# Side-chain substitutions in a minibinder against dTDP-4-dehydrorhamnose reductase

A tyrosine on a target helix, with an acidic aspartate one turn behind it and a hydrophobic valine one turn ahead, gave this site its mixed character. The target was dTDP-4-dehydrorhamnose reductase from the Patescibacteria group, and the binder was a 66-residue minibinder.

Target sequence: MNSFLITGTSSGLGKYLYANLGGISLNREKIQKNGAEIIIHCAFNSENNPKDSDQYYNDNVLLTKRLTKIPHTKFIFVSSVDVYPKNSNRHTESEIIDMHNVESLYAKTKLLSEDLVKKNCPNFLILRCSALLGKDSRRNSLIKIIEEKKPTLTLSGDSISNYILHEDVLSFIKAASEKDLQGIYNLASSKNITLKQVTDLVKKKVTFGDYVYNVGNIDNSKTVSISKVFKKTSREIITEFVSHNTVNPTS

Starting binder sequence: MSDDGSAGDEAHLRLKDSRPVIVRFLESKIRGFISAAAAGEPITPESVENLRLAIIFSGMMAIKNR

Structure prediction before any mutation:
Amino acid sequence: MNSFLITGTSSGLGKYLYANLGGISLNREKIQKNGAEIIIHCAFNSENNPKDSDQYYNDNVLLTKRLTKIPHTKFIFVSSVDVYPKNSNRHTESEIIDMHNVESLYAKTKLLSEDLVKKNCPNFLILRCSALLGKDSRRNSLIKIIEEKKPTLTLSGDSISNYILHEDVLSFIKAASEKDLQGIYNLASSKNITLKQVTDLVKKKVTFGDYVYNVGNIDNSKTVSISKVFKKTSREIITEFVSHNTVNPTS
Amino acid sequence: MSDDGSAGDEAHLRLKDSRPVIVRFLESKIRGFISAAAAGEPITPESVENLRLAIIFSGMMAIKNR
Repeated sequence: MNSFLITGTSSGLGKYLYANLGGISLNREKIQKNGAEIIIHCAFNSENNPKDSDQYYNDNVLLTKRLTKIPHTKFIFVSSVDVYPKNSNRHTESEIIDMHNVESLYAKTKLLSEDLVKKNCPNFLILRCSALLGKDSRRNSLIKIIEEKKPTLTLSGDSISNYILHEDVLSFIKAASEKDLQGIYNLASSKNITLKQVTDLVKKKVTFGDYVYNVGNIDNSKTVSISKVFKKTSREIITEFVSHNTVNPTS
Repeated sequence: MSDDGSAGDEAHLRLKDSRPVIVRFLESKIRGFISAAAAGEPITPESVENLRLAIIFSGMMAIKNR
């Protein structure tokens, strides 16, 4: 049985993983110098505000660095598929990413954090996740569409997203830990979906904006070779999510 | 707070009129490093790495998305 230290346990993936794996929670306890066998770093501040630049740096860069220095056998970092440049290429985990071609501060900061993990942790596992769904999902475009009475997005309906489930990430982490897998994995479903298609699927009227987001062409074949649940498409993921979380389709 | 792997709605977050904030952040980190050294704290590979990270992060804040 592995001992875990899990960050970001108050919401989202970190909360889900903590509920299912147990261990030490950063949000409930001070960082302990004694360490843990496996560190799972889910905490990340995805908000960007000029007045809070110290907080953004502390929450994302400095915290990651401190965690990599805590005694551990394996370090699992939750990164993002947004680290890839927004172009038409098929993106694999072996791609060399030039930070100058990465558009957002969020993505650049994820890449910097990945570099800290790779540098400081001999046994690392970096999970480049698409948008995550589960009972305690943090806000993304799908959650906003489902939960808001009159959803209004800055994103265009032509925007393209990709979704995976919290439970499928847990399943991957269990499989990867059993086999002591290392390296970088694209955790994404096998097919993208437009936001227009999302709104049709969940039967919601949405006021779209003009900004076109595109998750890109993410090659998940390395991940599928470990866990077949990633053969699911974003449409199937959303259908499964809605069926398990009967939230407001009838209210 | 957990990151759920998506910045879709936040894909183009950027610092507006952020140069004074960036300068203050960087100045604070440099001043802290110099003050610690003046107070006799050793300059170590770790303390240099911390300063380099702050400088890199400052540069990342200055880059506009296009």

That tyrosine, target Tyr57, lay against binder Phe25 on helix 2 and Phe57 on helix 3. Elsewhere, the binder's N-terminal loop hydrogen-bonded to the target's loops. All the structures were predicted, and every effect on binding was computed from them rather than measured. Each candidate was made from, and compared with, the working design, meaning the best one so far.

1. Changing binder lysine 64 to asparagine was predicted to preserve affinity. On helix 3, the lysine had lacked a steady partner, whereas asparagine lay against target Ser104, Leu105 and Lys108 and hydrogen-bonded to the Leu105 backbone. The added contacts brought no clear advantage, and the starting sequence remained the working design.

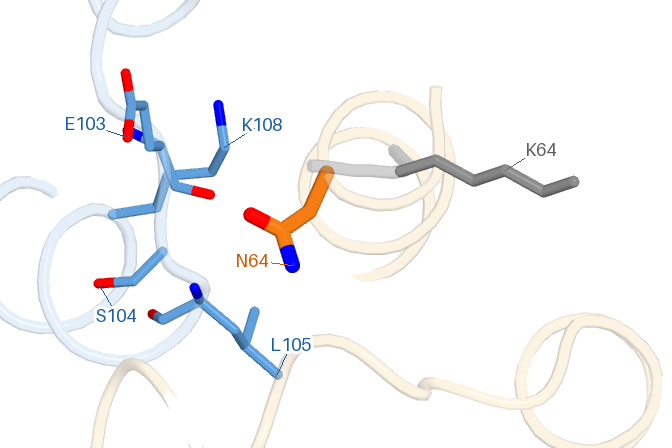
Binder lysine 64 (old side chain, gray) to asparagine (new, orange), with target Glu103, Ser104, Leu105 and Lys108 in blue. These views use one predicted model apiece and draw its polar contacts as dashes; a bond that most other predictions lack is treated as absent in the text.

2. The expected effect of binder methionine 1 to histidine was neither stronger nor weaker binding. Histidine kept the backbone hydrogen bond to target Phe44 and the packing against Arg138, and added hydrogen bonds to Ser11 and Arg138. Meanwhile, binder Ile56 lost touch with target Leu112. The substitution was not kept.

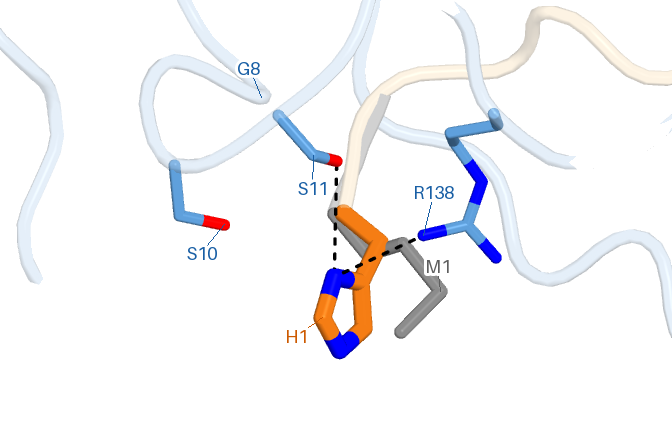
Binder methionine 1 to histidine, with target Gly8, Ser10, Ser11 and Arg138.

3. With binder methionine 1 changed to glutamate, predicted recognition of the target equalled that of the working design. Glutamate gave up the contacts with target Phe44 and Arg138 and only grazed Gly8, Ser10 and Ala43. Since histidine had also been tolerated, this terminal side chain probably mattered little. Methionine stayed.

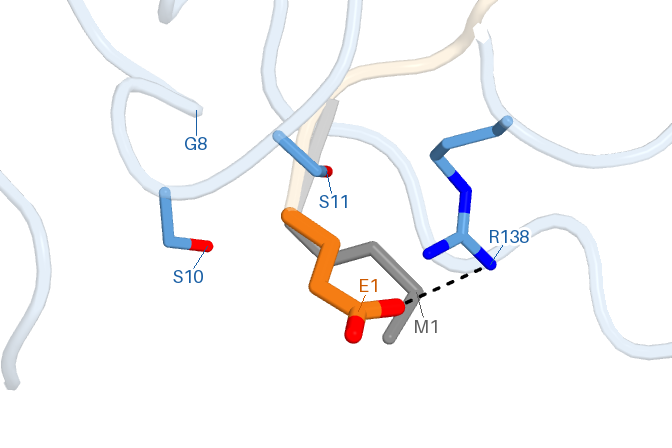
Binder methionine 1 to glutamate, with target Gly8, Ser10, Ser11 and Arg138.

4. For binder leucine 13 to methionine, on helix 1, the computed call was no difference. Leucine had only brushed target Ser46, Asn48 and Leu105. The more flexible methionine settled against Asn48, which also gained hydrogen bonds from the backbone of binder Glu10 and Ala11. These contacts did not explain the unchanged result, and leucine was retained.

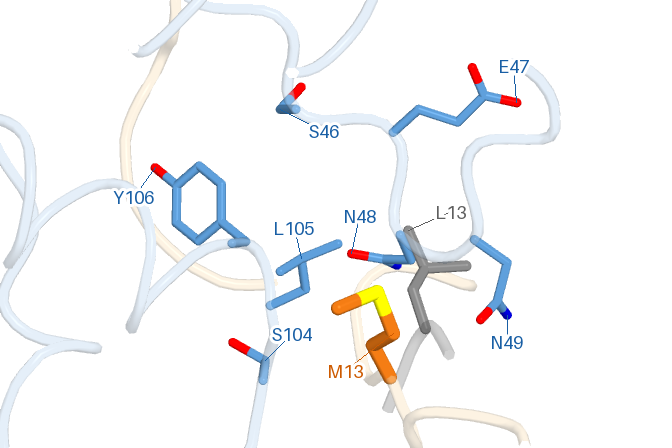
Binder leucine 13 to methionine, with target residues including Ser46, Asn48 and Leu105.

5. The binder with alanine 54 changed to leucine was expected to bind less avidly than the working design. Alanine, on helix 3, had lightly touched target Tyr57, and the leucine candidate could not be placed reliably on the target. A larger side chain may have lacked room beside that ring. The candidate was set aside.

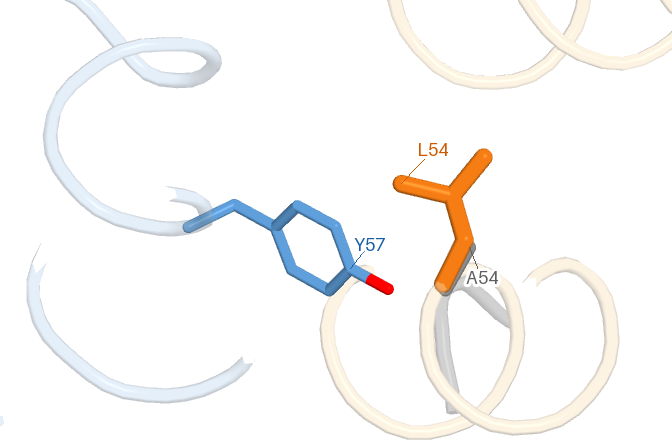
Binder alanine 54 to leucine, with target Tyr57.

6. Changing binder aspartate 9, phenylalanine 25 and glutamate 49 all to tyrosine was predicted to lower affinity. Binder Asp9 had hydrogen-bonded to target Ser141, Phe25 had rested against target Asp54 and Tyr57, and Glu49 had touched target Lys65 and formed a salt bridge with Lys119. Removing two charges and adding bulk might have disturbed any of these, but no dependable complex emerged and no single substitution could be blamed. None was kept.

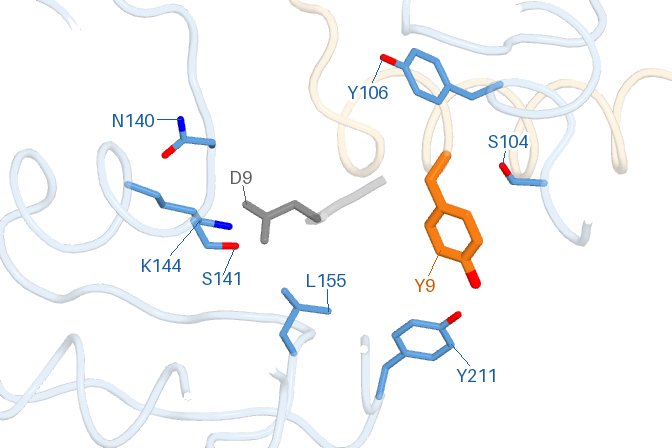
Binder aspartate 9 to tyrosine, laid onto the earlier design's pose, with target residues including Asn140, Ser141 and Lys144.

7. The modelled effect of binder serine 2 to aspartate was to leave binding about as strong. Serine had hydrogen-bonded to the backbone of target Leu13 and Gly14, while aspartate bonded to the backbones and side chains of target Ser10 and Ser11, natural donors for a carboxylate. Binder Asp4 also lost its hold on target Leu132. One polar network apparently replaced another of similar worth, and serine stayed.

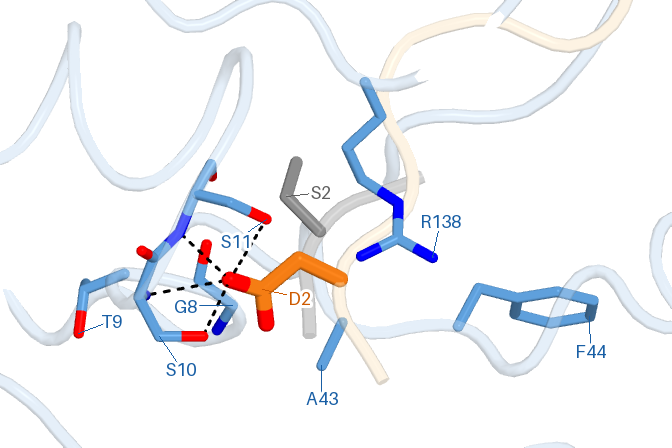
Binder serine 2 to aspartate, with target residues including Gly8, Ser10, Ser11 and Arg138.

8. With binder phenylalanine 57 changed to glutamate, predicted recognition was poorer than in the working design. The ring had nestled among target Tyr56, Tyr57 and Val61, and without it the binder's placement became uncertain. Glutamate probably sacrificed that packing while bringing a charge, costly to strip of water, to a hydrophobic surface. Phenylalanine was retained.

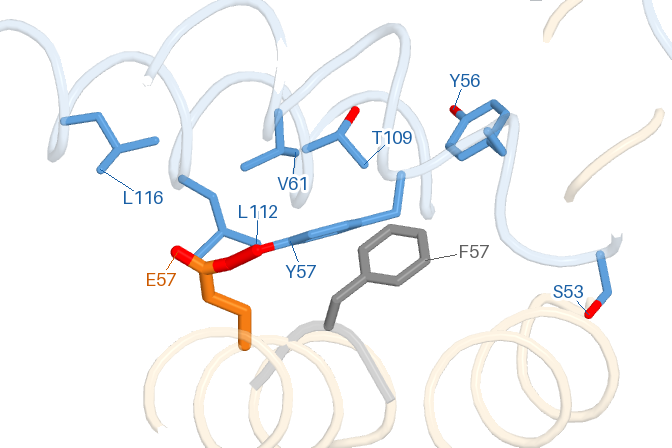
Binder phenylalanine 57 to glutamate, with target residues including Tyr56, Tyr57 and Val61.

9. For binder leucine 53 to valine, the prediction was no real difference in binding. Leucine had reached from helix 3 to target Lys65, Leu112 and Leu116. The shorter valine kept Lys65 and exchanged the two leucines for Tyr57, which binder Ala54 now also met. The new packing may have offset the old, and the working design stood.

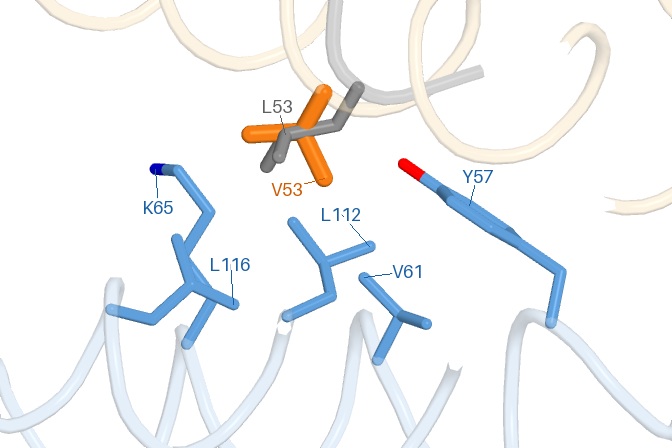
Binder leucine 53 to valine, with target Tyr57, Val61, Lys65, Leu112 and Leu116.

10. A binder combining asparagine 50 to leucine, phenylalanine 57 to glutamate and methionine 61 to serine was expected to bind less avidly than the working design. These helix 3 residues had supplied, respectively, a hydrogen bond to target Lys65, packing around Tyr57 and contact with Ser53. The candidate had no trustworthy bound structure and was dropped. Glutamate 57 had been unfavorable alone and might have accounted for the loss, leaving the other two effects unknown.

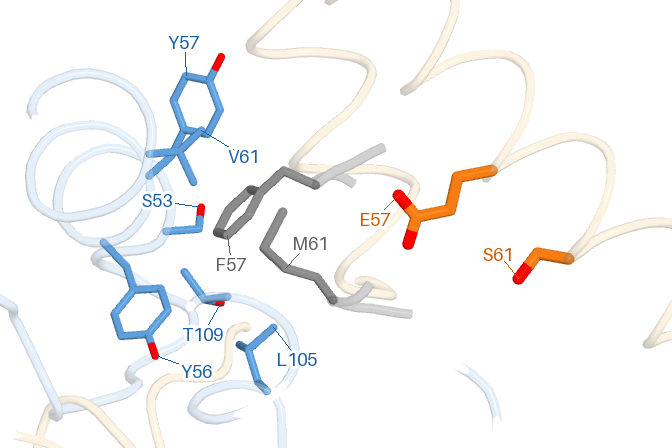
Binder phenylalanine 57 to glutamate and methionine 61 to serine, laid onto the earlier design's pose, with target residues including Ser53, Tyr56, Tyr57 and Val61.

11. Changing binder valine 21 to glutamate was predicted to enhance affinity greatly. Valine, on helix 2, had scarcely reached target Pro50 and Ser53. Glutamate lay against Ser53 and hydrogen-bonded to it, and binder Arg24 gained a salt bridge with target Asp54, although binder Asp9 lost its bond to target Ser141. A longer, polar side chain seemed to secure helix 2 at this polar edge of the site. This candidate became the working design.

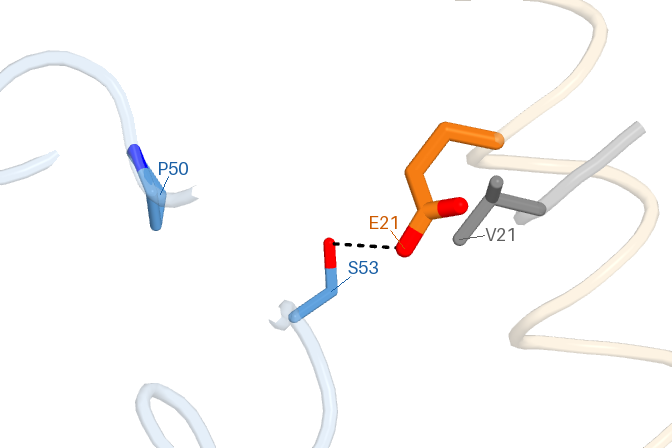
Binder valine 21 to glutamate, with target Pro50 and Ser53.

12. The expected effect of binder aspartate 4 to tyrosine was little change in binding. Aspartate had packed among target Gly12, Leu132, Ser137 and Arg138 and bonded to the target backbone, whereas tyrosine merely skimmed Ser46. Binder Ser2 lost contacts too. Tolerance of such losses suggested that this arrangement of the N-terminal loop was dispensable. Tyrosine was not carried forward.

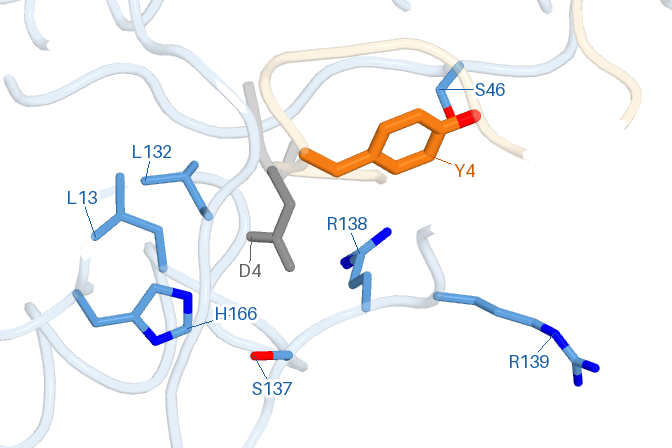
Binder aspartate 4 to tyrosine, with target residues including Ser46, Leu132, Ser137 and Arg138.

13. With binder glutamate 21 changed to aspartate, modelled recognition fell below that of the working design. Aspartate still hydrogen-bonded to target Ser53, but the salt bridges from binder Arg24 to target Asp54 and from binder Glu46 to target Lys65 disappeared. The charge was unchanged, so reach probably mattered: a side chain one methylene shorter may have held Ser53 only by shifting the binder. Glutamate stayed.

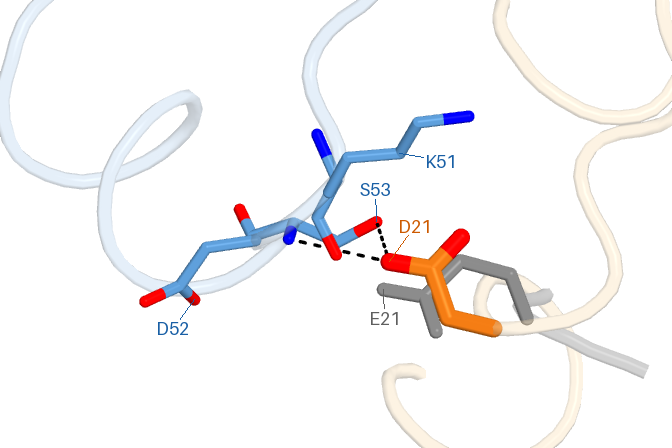
Binder glutamate 21 to aspartate, with target Lys51, Asp52 and Ser53.

14. For binder aspartate 9 to serine, the computed call was a tie. In the working design this loop aspartate formed a salt bridge with target Lys144, and serine found no lasting partner. Either the bridge was worth little, or new packing of binder Leu53 and Phe57 against target Leu112 and Thr109, respectively, made up for it. Serine was not adopted.

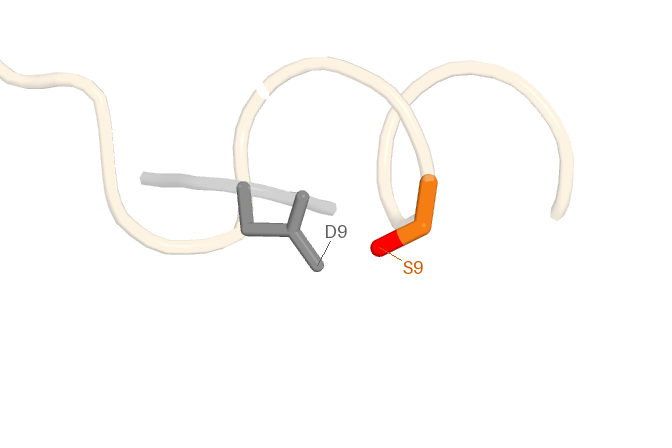
Binder aspartate 9 to serine, with the old binder laid onto the new pose and no target residue near enough to draw.

15. The binder with aspartate 17 changed to phenylalanine was expected to bind more avidly than the working design. Aspartate, in the loop before helix 2, had made no consistent contact. Phenylalanine fitted against target Pro50, Asp52, Ser53, Tyr56 and Leu105, plausibly burying nonpolar surface while removing a negative charge near Asp52. Binder Gly8 also gained a hydrogen bond to target Asp82, as did binder Glu10 to target Thr154 and Leu155, while helix 3 shed some contacts. Phe17 joined Glu21 in the working design.

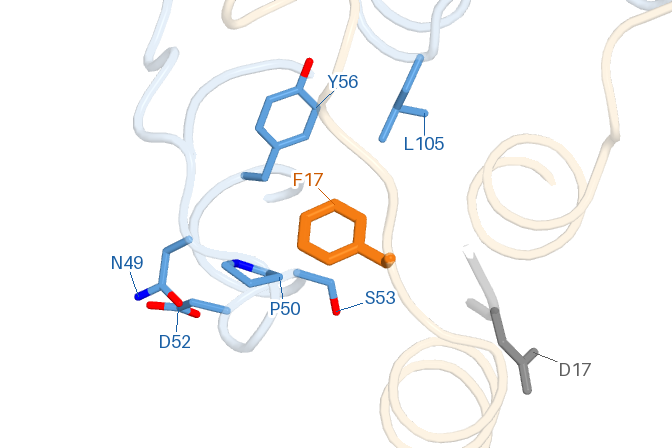
Binder aspartate 17 to phenylalanine, with the old binder laid onto the new pose and target residues including Pro50, Asp52, Ser53, Tyr56 and Leu105.

16. Changing binder isoleucine 63 to aspartate was predicted to leave affinity about level. Near the end of helix 3, isoleucine had leaned on target His100 and Lys108. Aspartate hydrogen-bonded to His100 and still touched Lys108, apparently an even trade of nonpolar for polar contact. The working design was unchanged.

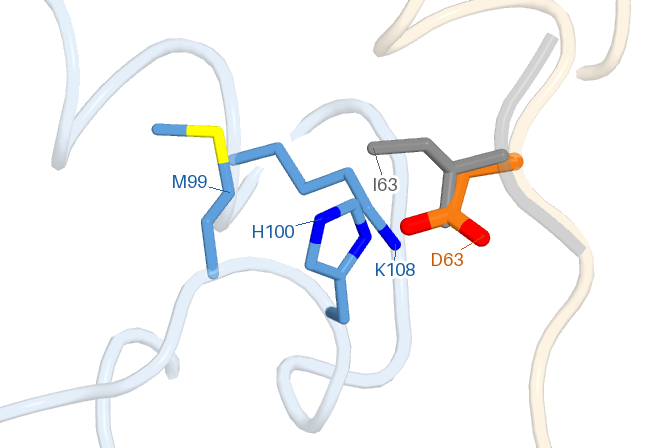
Binder isoleucine 63 to aspartate, with target Met99, His100 and Lys108.

17. The expected effect of combining binder alanine 11 to arginine, isoleucine 63 to aspartate and lysine 64 to asparagine was stronger binding. Binder positions 11 and 64 had lacked steady partners. Arg11 now bonded through its backbone to target Asn48, though its charge lay close to the like charge of target Arg138. Binder Asp63 hydrogen-bonded to target His100 and formed a salt bridge with Lys108. Binder Asn64 bonded to the backbone of target Leu105, while binder Asn65 let go of target Glu103 and Lys108. Asp63 alone had been neutral, as had Asn64 in the starting design, and Arg11 was never tried alone, so cooperation was possible but the credit could not be assigned. All three entered the working design.

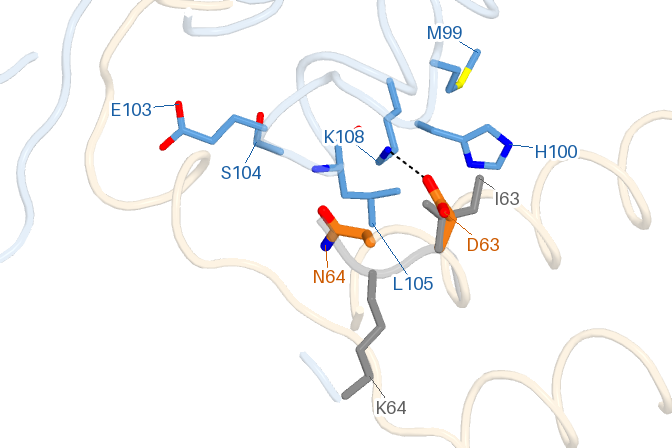
Binder isoleucine 63 to aspartate and lysine 64 to asparagine, with target residues including His100, Leu105 and Lys108.

18. With binder aspartate 9 changed to tryptophan, predicted recognition matched that of the working design. Aspartate by now only brushed target Arg139, whereas the indole spread over Arg139, Asn140, Ser141 and Lys144. Binder Ser2, Glu10 and Arg11 lost hydrogen bonds, perhaps cancelling any benefit from covering this polar surface. Aspartate was retained.

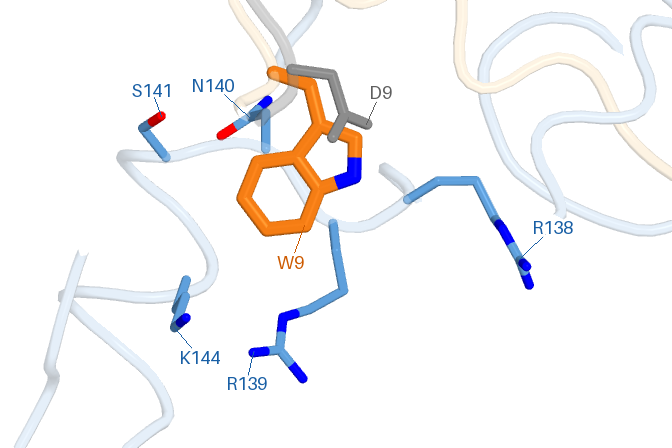
Binder aspartate 9 to tryptophan, with target Arg138, Arg139, Asn140, Ser141 and Lys144.

The best design overall was candidate 17, which carried Arg11, Phe17, Glu21, Asp63 and Asn64. Its interface was modelled with confidence, and it was predicted to bind far better than the start.

Final binder sequence: MSDDGSAGDERHLRLKFSRPEIVRFLESKIRGFISAAAAGEPITPESVENLRLAIIFSGMMADNNR

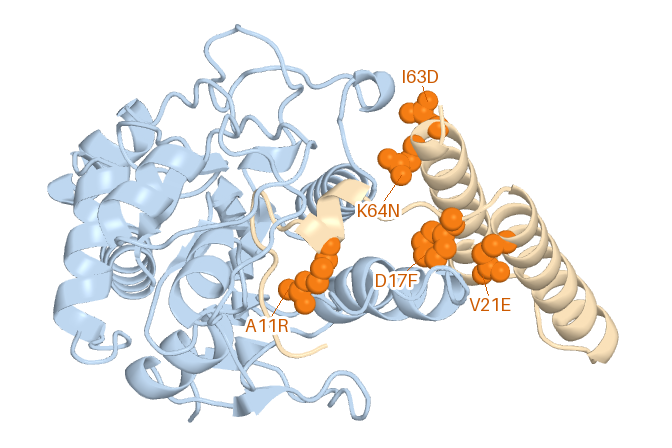
The whole final complex, with the target pale blue, the binder pale orange and the side chains that differ from the start as orange spheres.

Taken together, the predictions favored a hydrophobic center with well-fitted polar edges. At the center, they favored phenylalanine at binder position 57, against target Tyr56, Tyr57 and Val61, and at position 17, against target Pro50, Tyr56 and Leu105. Binder Phe25, Leu53 and Met60 extended this packing, with valine tolerated at 53 and the small alanine preferred to leucine at 54. At one edge, they favored a glutamate at binder position 21 reaching target Ser53, with binder Arg24 paired to target Asp54. Near target His100 and Lys108, binder Asp63 and Asn64 were favored only as a set with Arg11. Binder positions 1, 2, 4, 9 and 13 accepted the single substitutions tried without clear gain. The predictions argued against a negative charge at 57, added bulk at 54, a shorter acid at 21, and tyrosines placed together at 9, 25 and 49.